The target is the UPF0235 protein GON01_06030 from Sphingomonas.

Target sequence: MPAEPWSENADGLTLTVRVTPKASRTAIAGIVPLPDGRTALSIRLAAPPVEGAANAELAACLSKTLGIPKSAITLASGQTARVKTLRISGAFEALADQLRTTLER

Starting binder, a 72-residue minibinder: SENLAEEFLDAIDDFVDELEEYGAPREAQAFWNKFMRQFMQAKTREEQERVLKELKREYKRKKEIFKKLYNQ

Modelled complex:
Amino acid sequence: MPAEPWSENADGLTLTVRVTPKASRTAIAGIVPLPDGRTALSIRLAAPPVEGAANAELAACLSKTLGIPKSAITLASGQTARVKTLRISGAFEALADQLRTTLER
Amino acid sequence: SENLAEEFLDAIDDFVDELEEYGAPREAQAFWNKFMRQFMQAKTREEQERVLKELKREYKRKKEIFKKLYNQ
């Protein structure tokens, strides 16, 4: 029932994520509330808290989860922040359905 | 409310990560789902504080159980 942290854009899907680096393994945890009233997809990352490493692991995680190439995933904002906005190229409904299927576990 | 949400998110991520290190990833995910659902459904700050308190209590209990099992 929580608001989905993704929305349609011209080329596919905009996704808000909250990342946690230095995790023991990479995993998508679920939807979390943000202090500003938005929601985000919470993702734990098995990567050091160095900007390049965490962003690369994030892209790899989403590429695998959505079955898309890493080149379809663009960091729109939050390069050094825990809360990041991604643009994901592709068919919006297919991408959204895959995210929903992943979260139903 | 802003500080409470961030405290809850940090705590549950830390607790779940430690449970996964003990080799219980399914239990860690169930724990995350349960408490996150309760936190998001809470309507008042008092309810949110109660969920956070219960999270910490349950984590401490689970950690002691896994400590005994892991300590061969």

All structures and outcomes here are computed predictions, and none comes from a binding measurement.

## Step 1: D13Y+W32V

Binder D13, in helix 1, forms a salt bridge with target R18 and a hydrogen bond to target T20. Binder W32, in helix 2, lies against target A29, G30 and V32. The double mutant ranks far lower than the starting design and cannot be placed reliably on the target. Tyrosine removes a charge partner for the arginine, and valine covers much less surface than tryptophan, so either could be responsible.

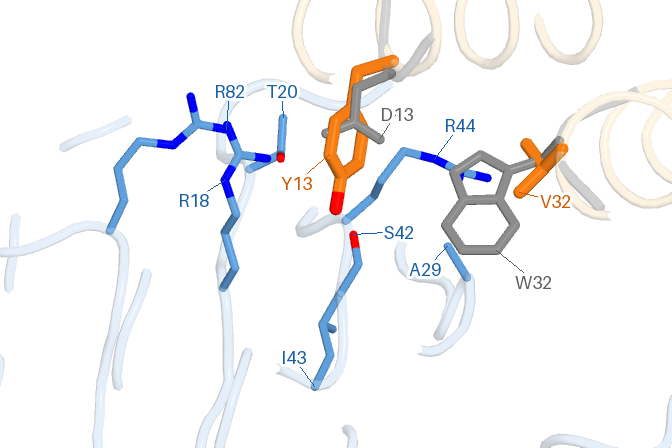
D13Y+W32V laid onto the earlier pose near target R18, T20, A29 and R44, with old side chains gray, new ones orange and target residues blue. The close-ups each come from a single predicted structure, whose polar contacts are dashed; the description keeps to bonds found in a majority of the models.

## Step 2: E6K

Binder E6, in helix 1, also pairs with target R18. With lysine here, the design is predicted to bind worse than the start. Its pose is uncertain, plausibly because the new positive charge is repelled by the arginine.

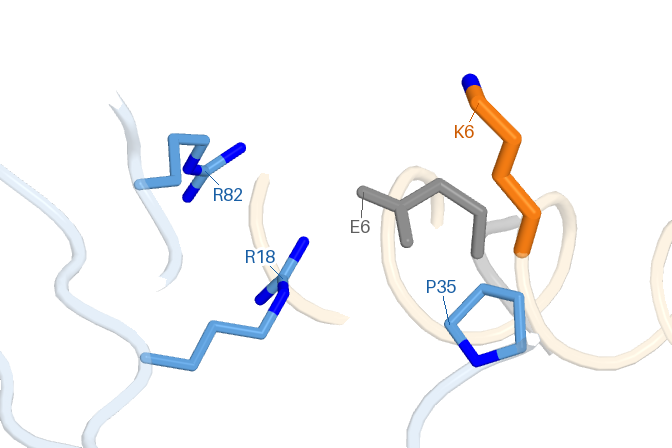
E6K with target R18, P35 and R82.

## Step 3: E20D

Further along helix 1, binder E20 makes a salt bridge with target R44. The modelled interaction gets stronger, and E20D becomes the running best. Aspartate keeps the bridge to R44 and also rests against target R25, pairing with its charge. The shorter side chain seems to hold its carboxylate where both arginines can reach it.

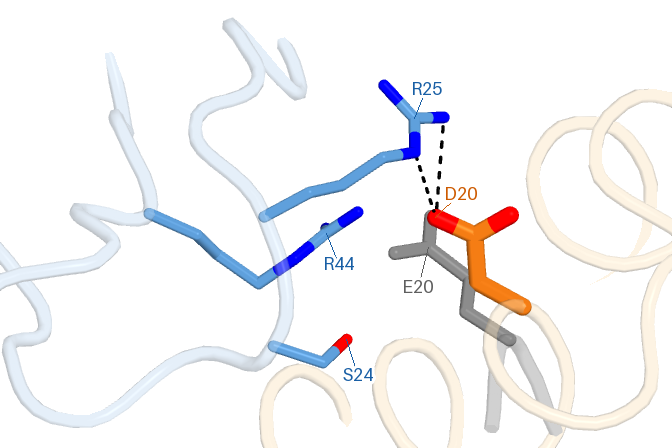
E20D with target S24, R25 and R44.

## Step 4: E21Q+P25V

In the running best, binder E21 in helix 1 only grazes target S24, and binder P25 in helix 2 only grazes target R25. The pair ranks higher, and both mutations are carried forward. Q21 now settles against S24, and V25 against R25, whose long side chain offers a nonpolar stretch. A closer fit to this target loop is the likely benefit, though the credit cannot be divided.

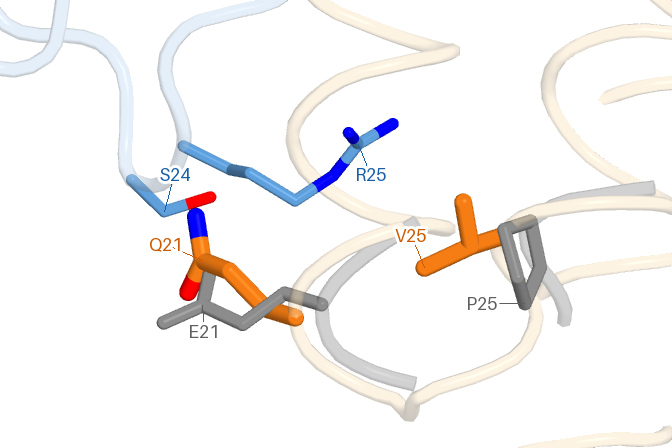
E21Q+P25V with target S24 and R25.

## Step 5: Q21N+M40V

Binder Q21 sits against target S24, while M40 in helix 2 reaches target P2 and P33. The modelled interaction becomes much weaker. N21 hardly reaches S24, and V40 keeps P33 but loses P2. Binder D13 gains contact with target T20 and a salt bridge to R82, without rescuing the design. Both replacements are shorter, so lost reach at either site may explain the drop.

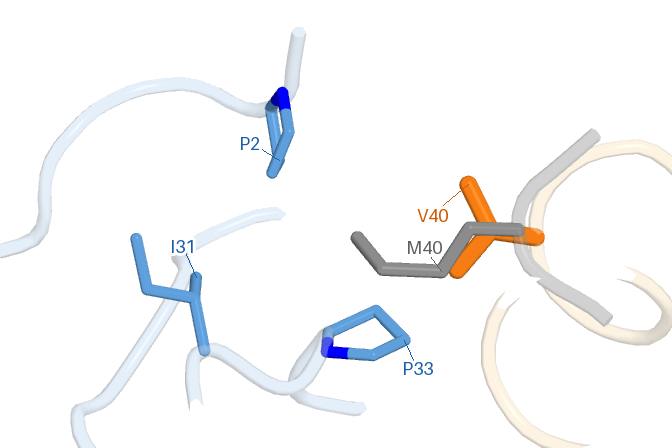
M40V with target P2, I31 and P33.

## Step 6: F31K

Binder F31, in helix 2, has no lasting contact with the target. The mutant is predicted to bind worse. K31 makes no steady contact either, but binder D17 loses its fit against target A23 and Q21 its fit against S24, while D13 gains contacts with T20 and R82. The effect looks indirect: phenylalanine may support the binder's own helix packing.

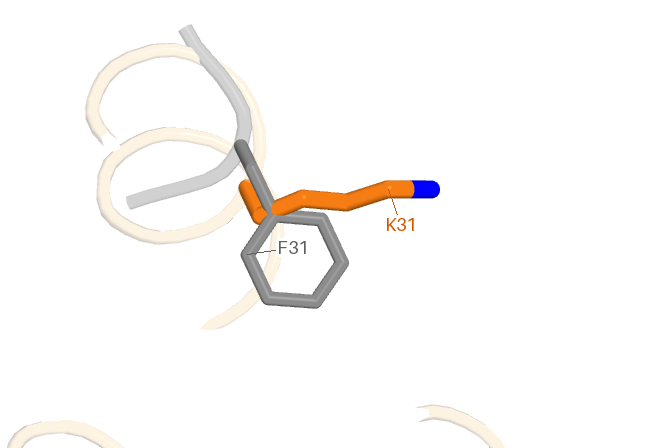
F31K, with no target residue close enough to be drawn.

## Step 7: L9F+D13E

Binder L9, in helix 1, nestles against target R18 and V32. Binder D13 pairs with R18, hydrogen-bonds to T20 and, in the running best, also touches R44. This variant ranks far lower, with no dependable pose. The mutations preserve hydrophobicity and charge but enlarge both side chains, which suggests that space is tight at one or both positions.

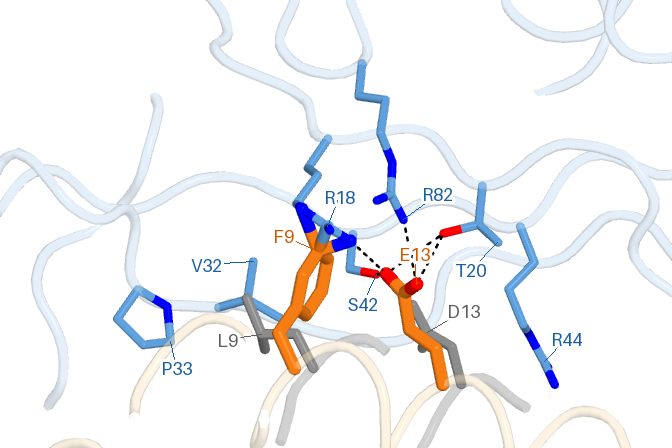
L9F+D13E with target R18, T20, V32 and R44.

## Step 8: D13P+V25K

Binder D13 contacts target R18, T20 and R44, and binder V25 leans on target R25. The design is predicted to bind far worse, and how it would sit is unclear. Proline removes the carboxylate and tends to disrupt a helix, while lysine brings positive charge next to an arginine. Either could account for the loss.

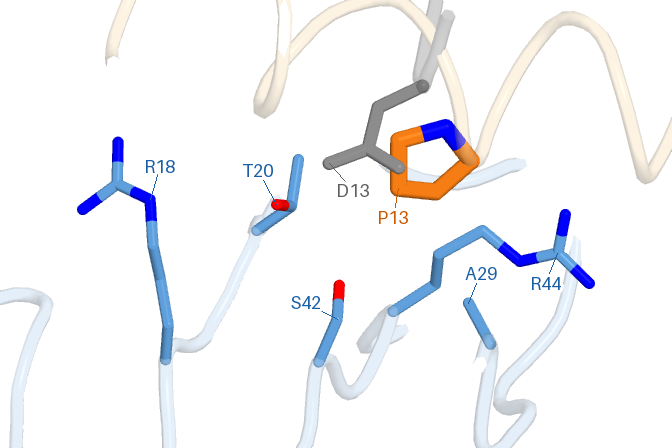
D13P with target R18, T20 and R44.

## Step 9: A5T+M36V

Binder A5, early in helix 1, makes no steady target contact, and M36 in helix 2 lies against target V32. The modelled interaction strengthens, so both mutations join the running best. T5 meets target P33, L34 and P35, whereas V36 only brushes I31 and V32. Threonine's added contact with this nonpolar stretch is a plausible source of the gain, but neither mutation is tested alone.

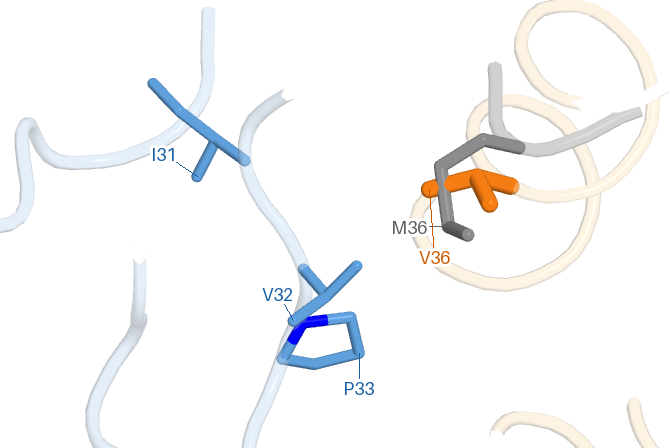
M36V with target I31, V32 and P33.

## Step 10: E2A+A24L

Both positions are in binder loops: E2 just skims target P35, and A24 has no regular partner on the target. The rank is essentially unchanged, and the running best stays. A2 still skims P35 and L24 finds no steady partner, consistent with both positions lying outside the main interface.

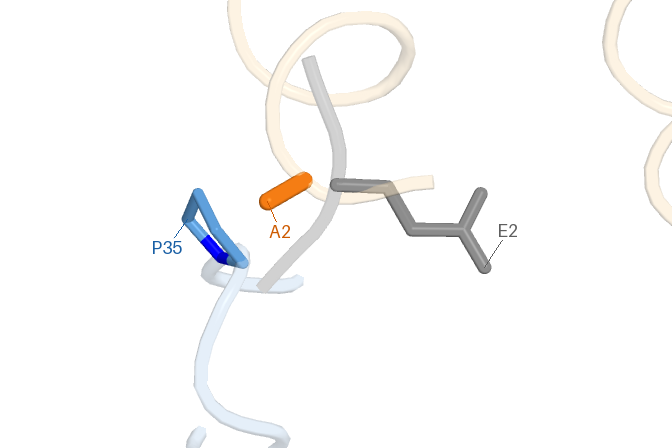
E2A with target P35.

## Step 11: E6Q+F66L

Binder E6 forms its salt bridge with target R18, while F66 in helix 3 has no steady target contact. Together the mutations rank lower. Q6 makes only glancing contact with target R18 and P35, and L66 stays off the interface. Binder D13 gains a bridge to target R82, and V36 moves closer to V32. The contacts do not settle the cause, which could lie at position 6 or in the binder's internal packing around position 66.

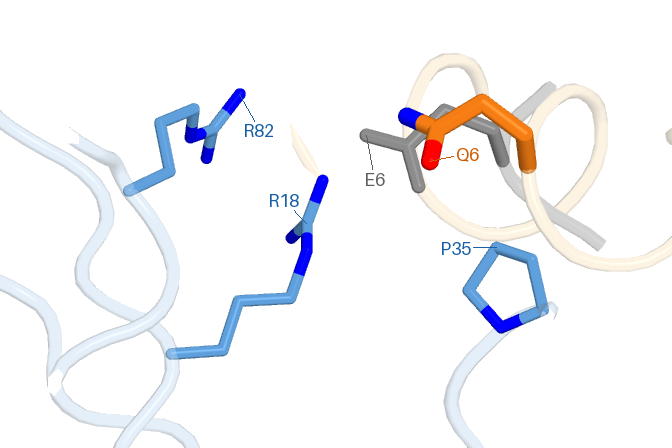
E6Q with target R18, P35 and R82.

## Step 12: L9E+V25Q

Binder L9 rests on target R18 and V32, and binder V25 on target R25. The modelled interaction weakens sharply, and no trustworthy pose emerges. Both mutations make a nonpolar contact polar. Glutamate might pair with R18, but it would probably suit the neighbouring V32 poorly. The share due to V25Q is unknown.

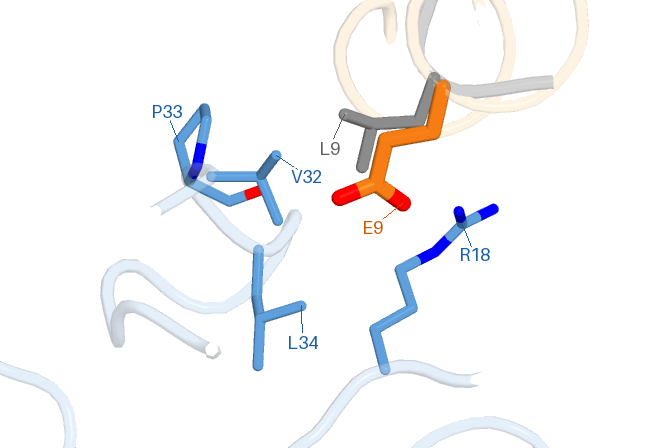
L9E laid onto the earlier pose, with target R18, V32, P33 and L34.

## Step 13: W32F

Binder W32 covers target A29, G30 and V32. Predicted binding is about the same with phenylalanine, and the mutation is not kept. F32 covers the same residues, while binder D13 gains a bridge to target R82, V16 meets R44 and V36 meets V32. A smaller aromatic ring appears sufficient for this patch of small side chains.

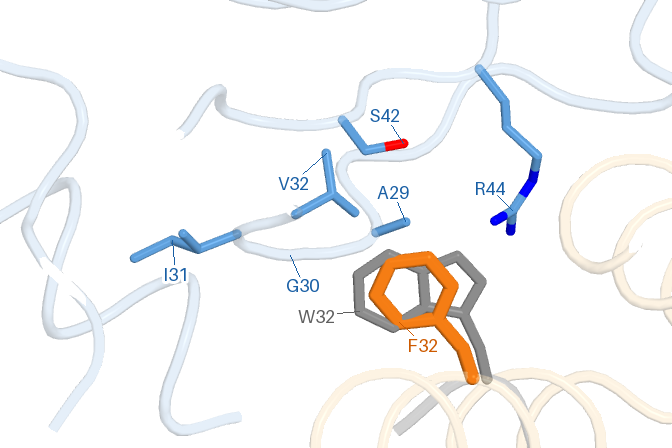
W32F with target A29, G30, I31 and V32.

## Step 14: T5L+E6Y

Binder T5 contacts target P33, L34 and P35, and E6 pairs with target R18. The variant ranks level with the running best, which is retained. L5 keeps threonine's partners, and Y6 gives up the salt bridge to lie against P35. Binder E2 gains contact with P35 and V16 with R44, while F39 loses P33. Position 5 apparently needs no hydroxyl, and the bridge from position 6 is either dispensable or offset by the new packing.

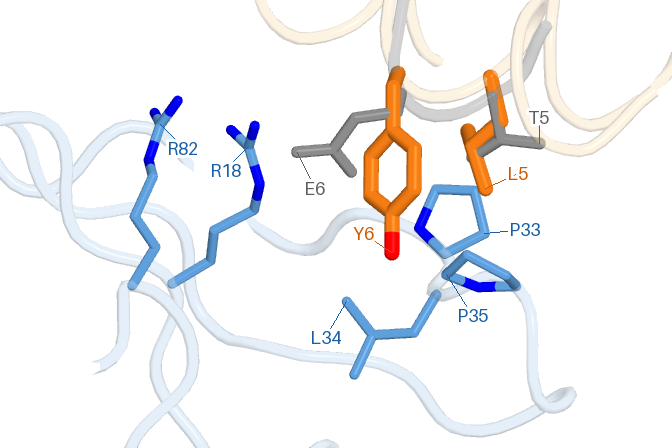
T5L+E6Y with target R18, P33, L34 and P35.

## Step 15: D20K+Q29R

Binder D20 bridges target R25 and R44, and Q29 in helix 2 hydrogen-bonds to the backbone of target A29. Predicted binding is much worse, and the placement becomes unreliable. Both mutations add positive charge facing an arginine-rich surface. Repulsion at position 20 is a likely contributor, although Q29R may also hurt.

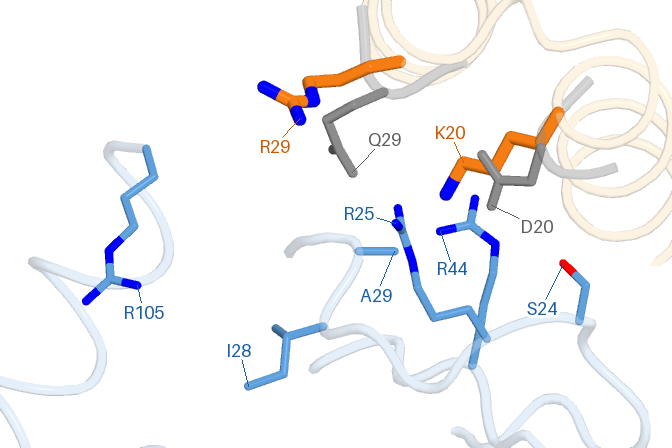
D20K+Q29R with target R25, A29 and R44.

## Step 16: E6A+W32F

Binder E6 pairs with target R18, and W32 lies over target A29, G30 and V32. The modelled interaction holds about steady, leaving the running best in place. A6 only brushes target P35, and F32 keeps tryptophan's partners. The extra contacts of step 13 return, while binder D17 loses its fit against target A23. Since W32F alone is also neutral, the E6 salt bridge seems to add little here. That points toward repulsion in step 2 and raises suspicion of F66L in step 11.

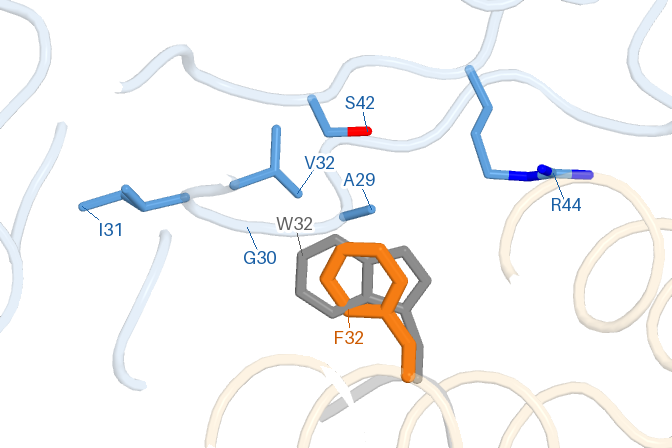
W32F with target A29, G30, I31 and V32.

## The final design and what the target wants

The best design is the one from step 9, carrying A5T+E20D+E21Q+P25V+M36V. It ranks far higher than the start, and its interface is predicted with confidence.

Final sequence: SENLTEEFLDAIDDFVDELDQYGAVREAQAFWNKFVRQFMQAKTREEQERVLKELKREYKRKKEIFKKLYNQ

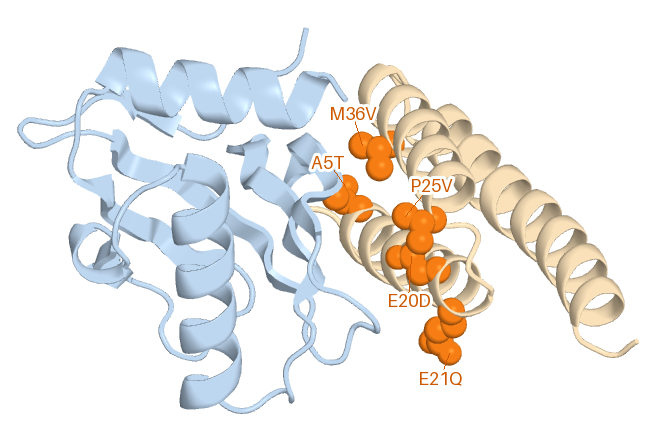
The whole final complex, with the target pale blue, the binder pale orange and side chains that differ from the start as orange spheres.

The predictions favor an acidic face on binder helix 1, set against the target's arginines. D10 pairs with target R18 and R82, D13 with R18 while hydrogen-bonding to T20, and D20 with R25 and R44. Aspartate ranks above glutamate at position 20. Every variant replacing D13 ranks far lower, though each carries a second mutation. Binder D17 hydrogen-bonds to target S24 and Q29 to the backbone of target A29, but neither is tested alone.

Beside this polar face, the predictions favor mostly nonpolar cover for the target stretch from A29 to P35. That means threonine or leucine at binder position 5, leucine at 9, an aromatic ring at 32, and F39 and M40 against target P33. Binder V25 adds contact with target R25. Positions 2 and 24 tolerate the changes tried, and position 6 accepts alanine or tyrosine in the combinations tested.

The predictions disfavor added positive charge near the target's arginines, most clearly at binder position 6. Shortening Q21 and M40 together is also costly, as are the variants with a bulkier or charged residue at 9. F31, and possibly F66, are best preserved even though neither makes steady contact with the target.